# Side-chain swaps in an antibody against a Bacteroides toprim domain

A histidine sits at the heart of this binding site, with loops from both antibody chains gathered around its ring and backbone. It belongs to our target, a toprim domain-containing protein from Bacteroides, and the binder is an antibody Fv. Every structure and every shift in binding described here comes from computation, not experiment.

Target sequence, possibly one domain of the protein: MDRRQSSVLVFEGFMDYLSYLALKKGQAVPDCVVLNSVANLPKAVDILRSYGQVCCFLDNDEAGRKAVEDIGRQCEKVIDKAVHYLPHKDLNEFLQERIKSSLADRTKLGQACG

Starting antibody: VH: QVQLQQPGAELVKPGASVKLSCKASGYTFTKYYMNWVKQRPGQGLEWIGNVFPLAGSTNYNEKFKNKATLTVDTSSSTAYMQLSSLTSDDSAFYYCVRNDYIGLGYWGQGTLVTVSA VL: EIVMTQAAPSVPVTPGESVSISCRSSKSLDFLDNIYPLNWFLQRPGQSPQLLIYRASNRFSGVPDRFSGSGSETAFTLRTSRVEAEDVGVYYCMQDAEYPYTFGSGTKLELK

Computed backbone of the complex, before any changes:
């Protein structure tokens, strides 16, 4: 398999990975790496480097921002996805708030119809 | 209420530097990226870069990497952009813009920088 | 970098007409399947840009419901029904899917 023409997704925690899978609703996903802590990034770098593109779903905190920078220095192409779930710390918090907002919208529609 | 306060204008000489300010209020300054956008009068928009105030980390458009320096002062909830080695091509409106998952939702009024001898 | 193309530099309209403005990206704008970081802005004369639509189809707070957005992957449309005088200005699309963030060249909505 030629990994240089494919993407890899990087998640900080397992719950973020599960949140991504839930949002994909069963569709095929790229290869994924779960760090379980940004402190484990050095162990993953050689694997990440084997891909043409690294998409980062890391935490919106100081350690997560520095980890994206470190990946960017060592990999060909890095796409940081974390801005899209601000102000939430991680993707799991974003999903939880998205679920709450969806339920609130249904409640508002029900009130207008009832 | 989210507000981004910028000075209205700066008149500067070629070759000089200028430091533009953007004072934020009405939200938690450290939780959102602050972006900077350039617009020459009567022309389109160019993204310069952004800074994440909690970490001080920055991302730059390569076109502006040697022109702009983005910093923050979290104690005053103020973002700064320093533009160096000014030329007439740097004469433009410069906006600060906060973004989160909804995109670039909150814009300052812009600072008009005029580079004139 | 992702190039954003707005083919029409201007669109003349009569008040009360419906109008559509198109934007295309040079690559797909996926964030999380079927969520596209594509924004629409209106810049009225003498003002800073204001956000109208985010994530291709969501109206920003305070934006009238006559504005709507649609599209996916690389092709996006801003539609406004029953154009009013306050809708005059330049409409920009912008992607924030990856750095550097990039804008379209703008489409000016003009009253006939």
């Amino acid at each position: 398999m030629d990994r240089r023409q494919s993407s890899v997704l990087v998640f900080e925690g397992f719950m973020d990975y599960l949140s991504y899978l839930a949002l994909k609703k069963g569709q095929a996903v790229p290869d994924c790496v779960v760090l379980n802590s940004v402190a484990n990034l050095p162990k993953a770098v050689d694997i990440l480097r084997s891909y043409g593109q690294v998409c980062c779903f890391l935490d919106n905190d100081e350690a997560g921002r520095k980890a994206v920078e470190d990946i960017g220095r060592q990999c060909e192409k890095v796409i940081d996805k974390a801005v899209h779930y601000l102000p939430h710390k991680d993707l799991n918090e974003f999903l939880q708030e998205r679920i709450k907002s969806s339920l609130a919208d249904r409640t508002k529609l029900g009130q207008a119809c009832g | 209420q989210v507000q981004l306060q910028q000075p209205g204008a700066e008149l500067v000489k070629p070759g000089a530097s200028v430091k533009l300010s953007c004072k934020a209020s009405g939200y938690t300054f450290t939780k959102y990226y602050m972006n900077w956008v350039k617009q020459r009068p009567g022309q389109g928009l160019e993204w310069i870069g952004n800074v994440f105030p909690l970490a001080g980390s920055t991302n730059y458009n390569e076109k502006f990497k040697n022109k702009a320096t983005l910093t923050v002062d979290t104690s005053s909830s103020t973002a700064y952009m320093q533009l160096s080695s000014l030329t007439s091509d740097d004469s433009a409106f410069y906006y600060c813009v906060r973004n989160d998952y909804i995109g670039l939702g909150y814009w300052g009024q812009g600072t008009l920088v005029t580079v004139s001898a | 970098e992702i190039v954003m193309t707005q083919a029409a530099p201007s669109v003349p309209v009569t008040p009360g007409e419906s109008v559509s403005i198109s934007c295309r990206s040079s690559k797909s704008l996926d964030f999380l399947d079927n969520i596209y970081p594509l924004n629409w802005f209106l810049q009225r004369p003498g003002q800073s840009p204001q956000l109208l639509i985010y994530r291709a189809s969501n109206r920003f707070s305070g934006v009238p419901d006559r504005f709507s957005g649609s599209g996916s992957e690389t092709a996006f449309t801003l539609r406004t029904s029953r154009v009013e005088a306050e809708d005059v200005g330049v409409y920009y699309c912008m992607q924030d899917a990856e750095y550097p963030y990039t804008f379209g060249s703008g489409t000016k909505l003009e009253l006939k």

Heavy- and light-chain residues carry the prefixes H: and L:, while target residues, such as that histidine, His84, have none. Numbering runs sequentially along each chain. Each mutant is built on and compared with the reference, the best design so far.

## L:Glu98→Ser

In CDR-L3, L:Glu98 forms a salt bridge with Lys77 and rests against Ile79, both on target strands. With serine, the mutant ranks far worse and has no reliable binding pose. Serine probably lacks both the charge to pair with the lysine and the reach to cover the isoleucine.

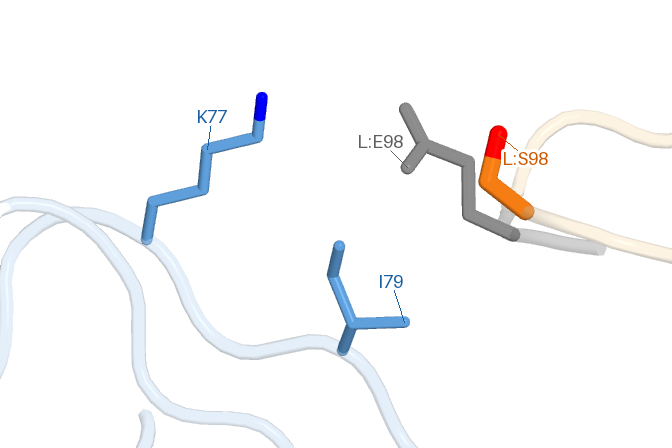
L:Glu98→Ser near Lys77 and Ile79, with the old side chain in gray, the new one in orange and target residues in blue. Only one of the repeated predictions is pictured each time, with dashes for its possible hydrogen bonds; the text counts only contacts that most of the models share.

## L:Leu32→Val

L:Leu32, in CDR-L1, lies on a hydrophobic patch made of Tyr20, Leu23 and Phe57. Shortening it to valine leaves the ranking about the same, so leucine stays. Valine keeps Tyr20 and Leu23 but loses Phe57, while neighbouring L:Asp33 gains a salt bridge with Arg98. The patch seems to tolerate a smaller nonpolar group.

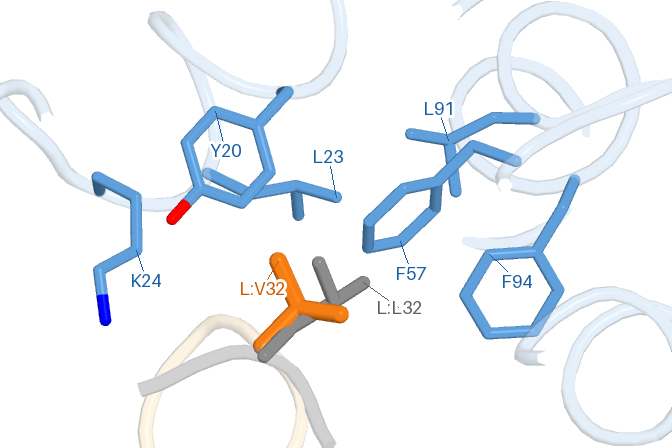
L:Leu32→Val beside Tyr20, Leu23 and Phe57.

## H:Tyr101→Ile

The ring of H:Tyr101, in CDR-H3, touches His84, Pro87 and Phe94. The isoleucine mutant ranks worse, and its placement on the target is uncertain. A short side chain that branches near the backbone may be unable to span this stretch.

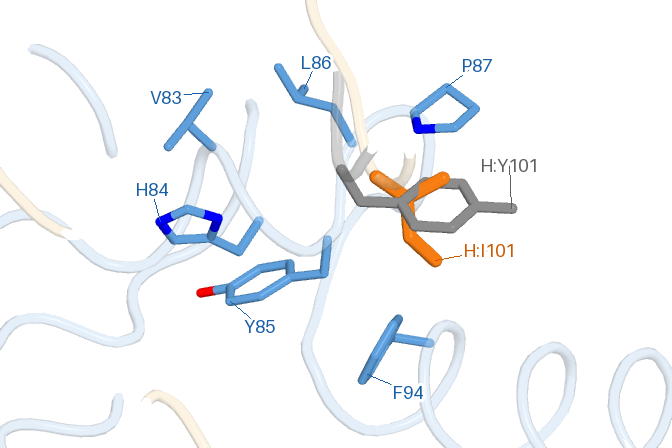
H:Tyr101→Ile with His84, Pro87 and Phe94.

## H:Phe52→Leu

H:Phe52 extends from CDR-H2 to meet Asn60, Arg65 and Leu86. Putting leucine here ranks worse, with no dependable pose to inspect. Both residues are hydrophobic, so the likely loss is shape: a flat ring offers a broad face to arginine and its neighbours.

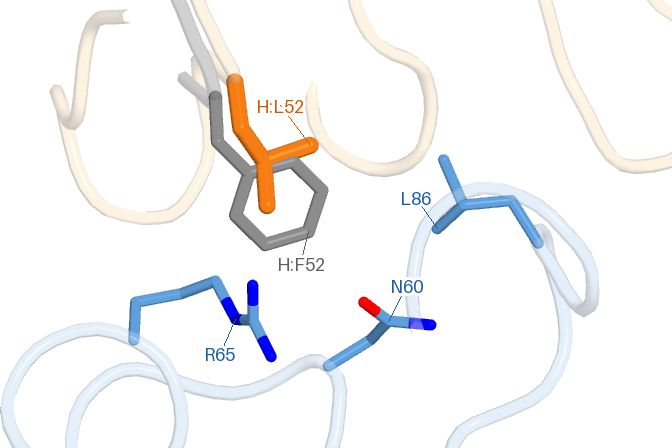
H:Phe52→Leu among Asn60, Arg65 and Leu86.

## L:Phe31→Ile

CDR-L1 sets L:Phe31 against Lys81 and His84. Isoleucine ranks worse here, and the complex cannot be modelled with confidence. An aromatic ring plausibly fits better along the lysine's carbon chain and the histidine's ring.

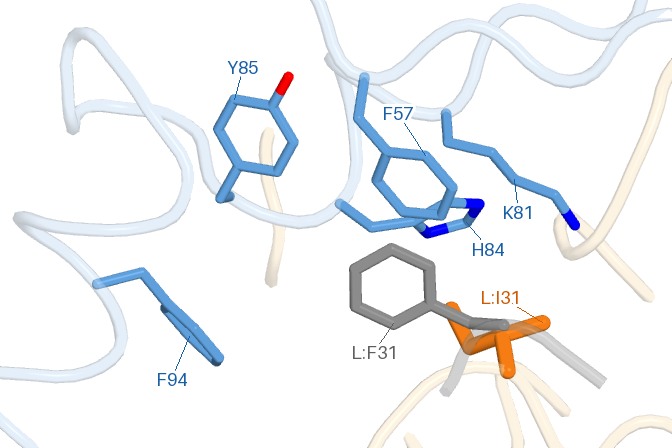
L:Phe31→Ile next to Lys81 and His84.

## L:Leu32→Arg

This swap puts arginine where L:Leu32 meets Tyr20, Leu23 and Phe57. The result ranks far worse and yields no trustworthy pose. Since valine is tolerated, the trouble is probably forcing a long, charged group into a greasy patch.

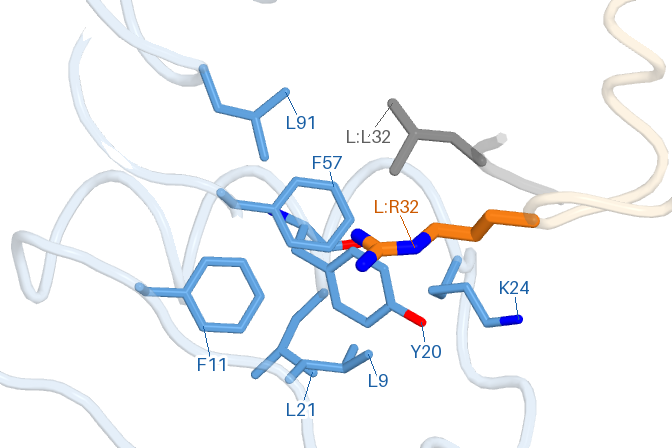
L:Leu32→Arg, laid onto the earlier design's pose, with Tyr20, Leu21 and Phe57.

## H:Tyr101→Lys

Lysine now replaces the H:Tyr101 ring that touches His84, Pro87 and Phe94. This mutant ranks better and becomes the reference.

H:Lys101 lies along His84, Tyr85, Leu86, His88 and Phe94 and hydrogen-bonds to His88, while its backbone hydrogen-bonds to the backbones of Val83 and Leu86. In the light chain, L:Asp33 picks up Leu23 and L:Ile35 picks up Phe94. A long, flexible chain with a polar tip seems to let the loop settle against the target, in a way that neither bulky tyrosine nor branched isoleucine allows.

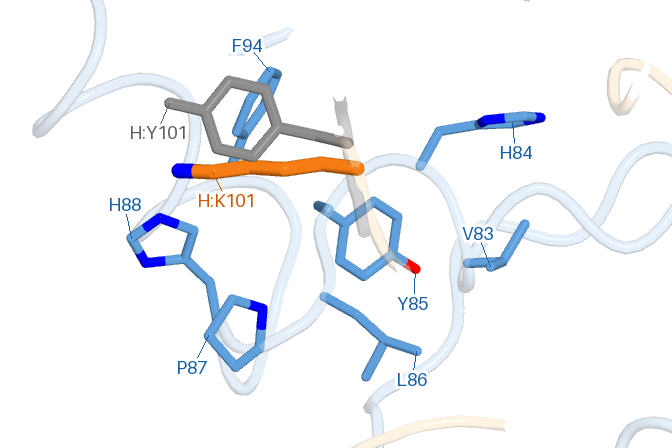
H:Tyr101→Lys alongside Val83, His84, Tyr85, Leu86, His88 and Phe94.

## H:Leu54→Ala

In the reference, H:Leu54 of CDR-H2 leans on Asp61, in a target loop. Trimming it to alanine ranks far worse, and no convincing pose emerges. That lone contact hardly explains so large a drop, though leucine may also help shape its own loop.

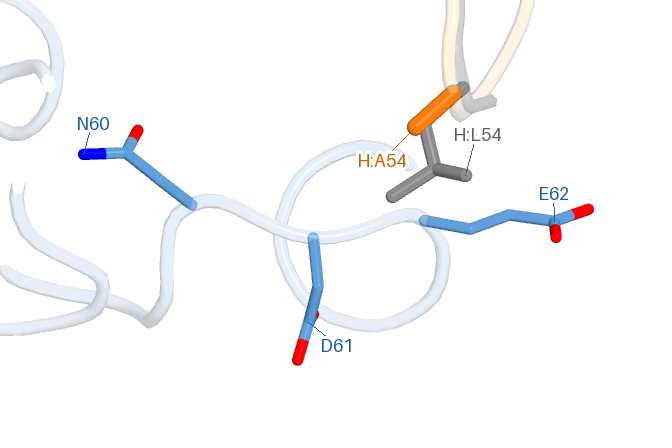
H:Leu54→Ala near Asn60, Asp61 and Glu62.

## H:Ser57→Thr

H:Ser57, also in CDR-H2, touches the helix residue Glu69. Threonine ranks better, and the swap is carried forward. The new residue keeps Glu69 and adds Arg65 and Lys66. Its extra methyl group probably meets the carbon-rich stems of these charged side chains, while the hydroxyl still suits the polar surroundings.

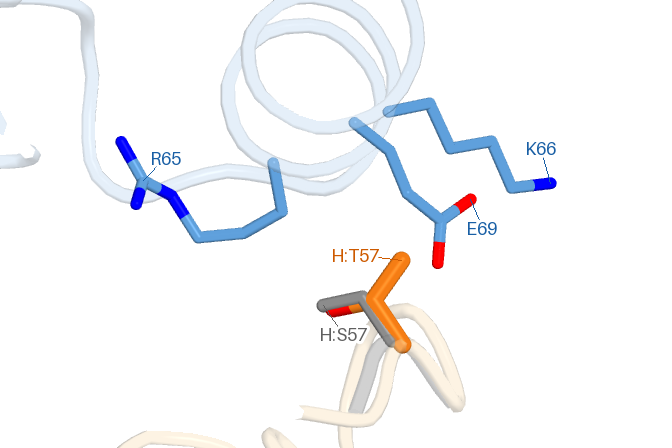
H:Ser57→Thr facing Arg65, Lys66 and Glu69.

## L:Glu98→Met

In the current reference, L:Glu98 rests on Ile79, although this model lacks the salt bridge to Lys77. With methionine in its place, the design ranks far worse. The Ile79 contact survives, so the contacts do not explain the drop. Serine and methionine both remove the negative charge, which suggests that charge near Lys77 matters more than reach alone.

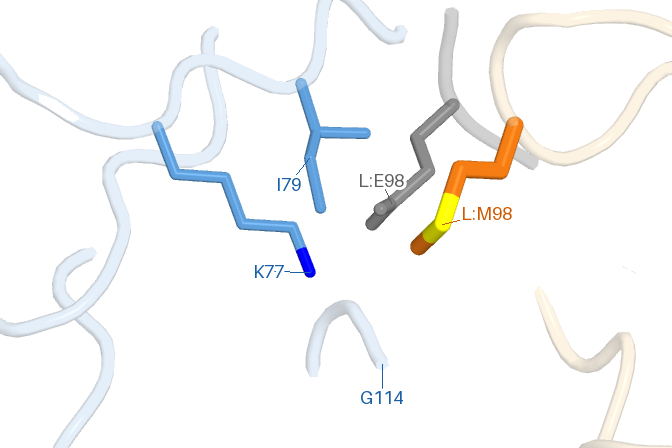
L:Glu98→Met with Lys77 and Ile79.

## H:Asn99→Gln

H:Asn99, in CDR-H3, only grazes Val83 and Leu86. Lengthening it to glutamine ranks better, giving a new reference. H:Gln99 sits properly against Val83, so the added methylene likely closes a small gap while preserving the amide.

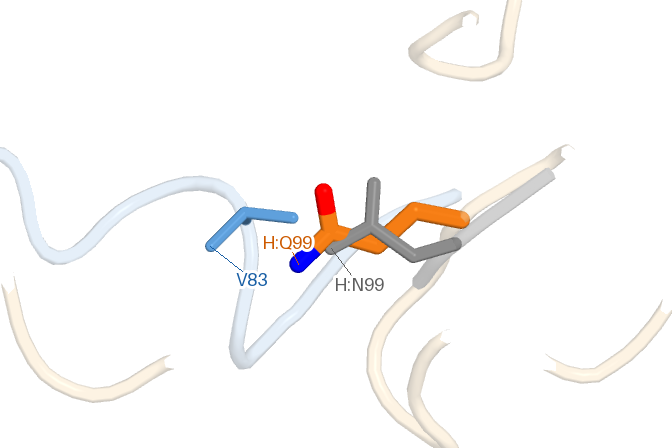
H:Asn99→Gln beside Val83.

## L:Leu32→Ile

L:Leu32 now contacts Tyr20 and Leu23. Its isomer, isoleucine, ranks about level and is not adopted. It touches Tyr20, Phe57 and Leu91, and elsewhere H:Lys101 gains a salt bridge with Glu97. As with valine, nonpolar character appears to count for more than exact shape.

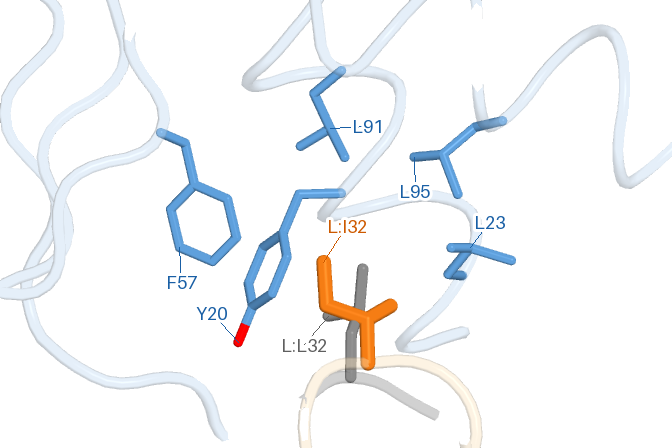
L:Leu32→Ile among Tyr20, Leu23, Phe57 and Leu91.

## H:Leu54→Trp

Tryptophan takes the place of H:Leu54, which lies against Asp61. The mutant ranks worse. The indole still touches Asp61, and H:Tyr33 gains Leu86, so the contacts offer no clear cause. Taken with alanine, the result hints that this position prefers a medium-sized side chain.

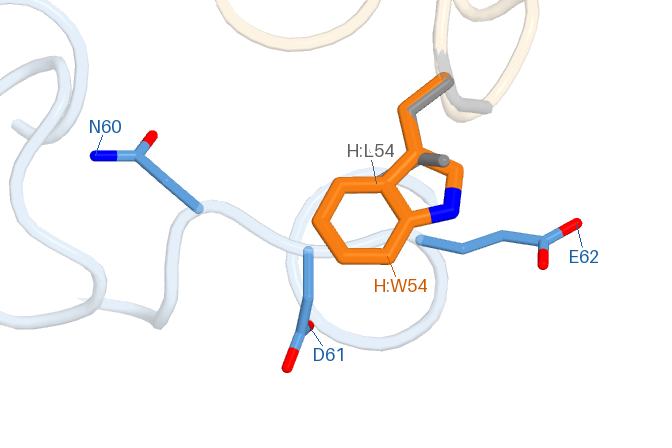
H:Leu54→Trp near Asn60, Asp61 and Glu62.

## L:Asp96→Phe

L:Asp96, in CDR-L3, makes a backbone hydrogen bond to His84. Phenylalanine ranks much the same, and the reference stands. The ring presses against His84 in place of that bond. Meanwhile H:Tyr33 loses its hydrogen bond to Arg65, H:Phe52 leaves Asn60 and H:Asp100 leaves Leu86. The new packing may roughly offset these losses.

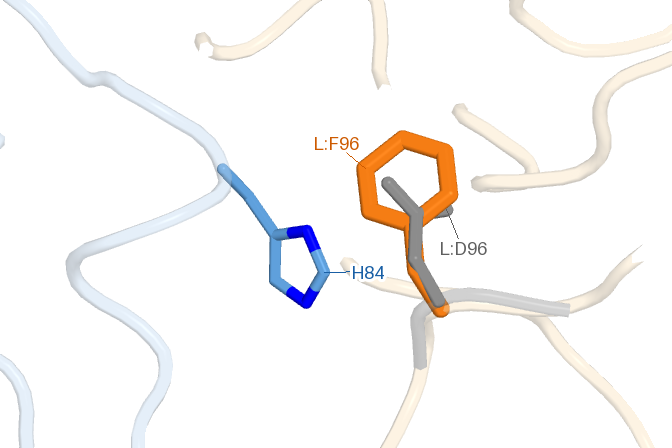
L:Asp96→Phe next to His84.

## H:Tyr32→Ile

H:Tyr32, in CDR-H1, covers Pro87. The isoleucine mutant ranks neither better nor worse to any real degree, so tyrosine remains. Isoleucine contacts Leu86 instead, as does H:Tyr33, and L:Leu32 gains Phe57 and Leu91. One nonpolar contact on this target loop seems about as good as another.

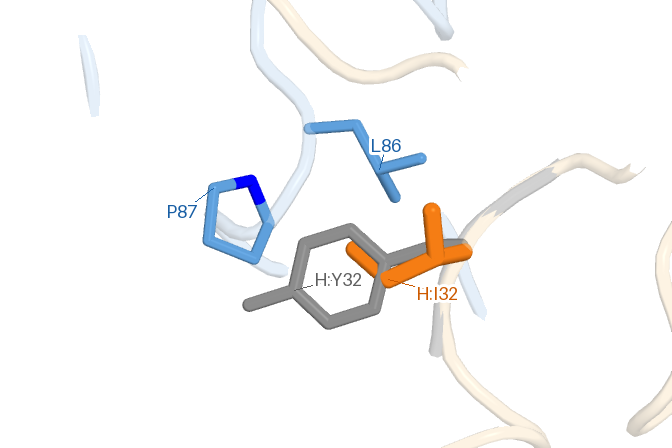
H:Tyr32→Ile with Leu86 and Pro87.

## The resulting design

The best design overall is H:Ser57→Thr + H:Asn99→Gln + H:Tyr101→Lys. It ranks far better than the starting antibody, and its interface is predicted with confidence.

Final sequence: VH: QVQLQQPGAELVKPGASVKLSCKASGYTFTKYYMNWVKQRPGQGLEWIGNVFPLAGTTNYNEKFKNKATLTVDTSSSTAYMQLSSLTSDDSAFYYCVRQDKIGLGYWGQGTLVTVSA VL: EIVMTQAAPSVPVTPGESVSISCRSSKSLDFLDNIYPLNWFLQRPGQSPQLLIYRASNRFSGVPDRFSGSGSETAFTLRTSRVEAEDVGVYYCMQDAEYPYTFGSGTKLELK

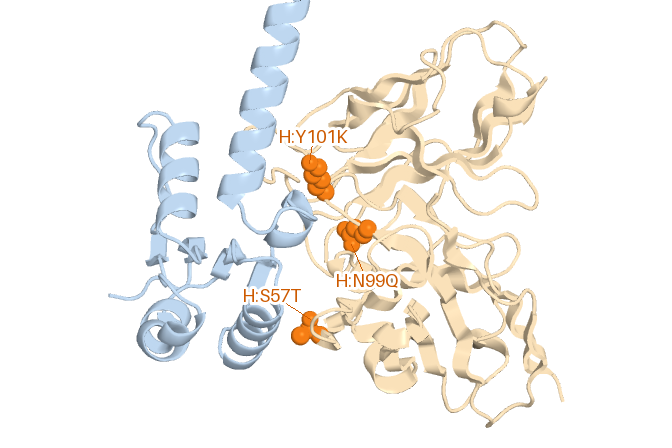
The final complex, with the target in pale blue, the antibody in pale orange and the side chains that differ from the start as orange spheres.

## What this target wants

The predictions favor a binder centred on the stretch from Val83 to His88. That means a long, flexible lysine at H:101, glutamine at H:99 to reach Val83, and an aromatic ring at L:31 beside His84. Along the surface from Asn60 to Glu69, they favor phenylalanine at H:52, a mid-sized leucine at H:54 and threonine at H:57. In the light chain, L:98 prefers glutamate near Lys77, while L:32 accepts leucine, valine or isoleucine. H:32 and L:96 each tolerate the nonpolar replacement tried.

The computed rankings argue against arginine in the Tyr20 patch, removing the charge at L:98, and making H:54 much smaller or larger. They also disfavor trading the rings at H:52, H:101 or L:31 for branched aliphatic side chains.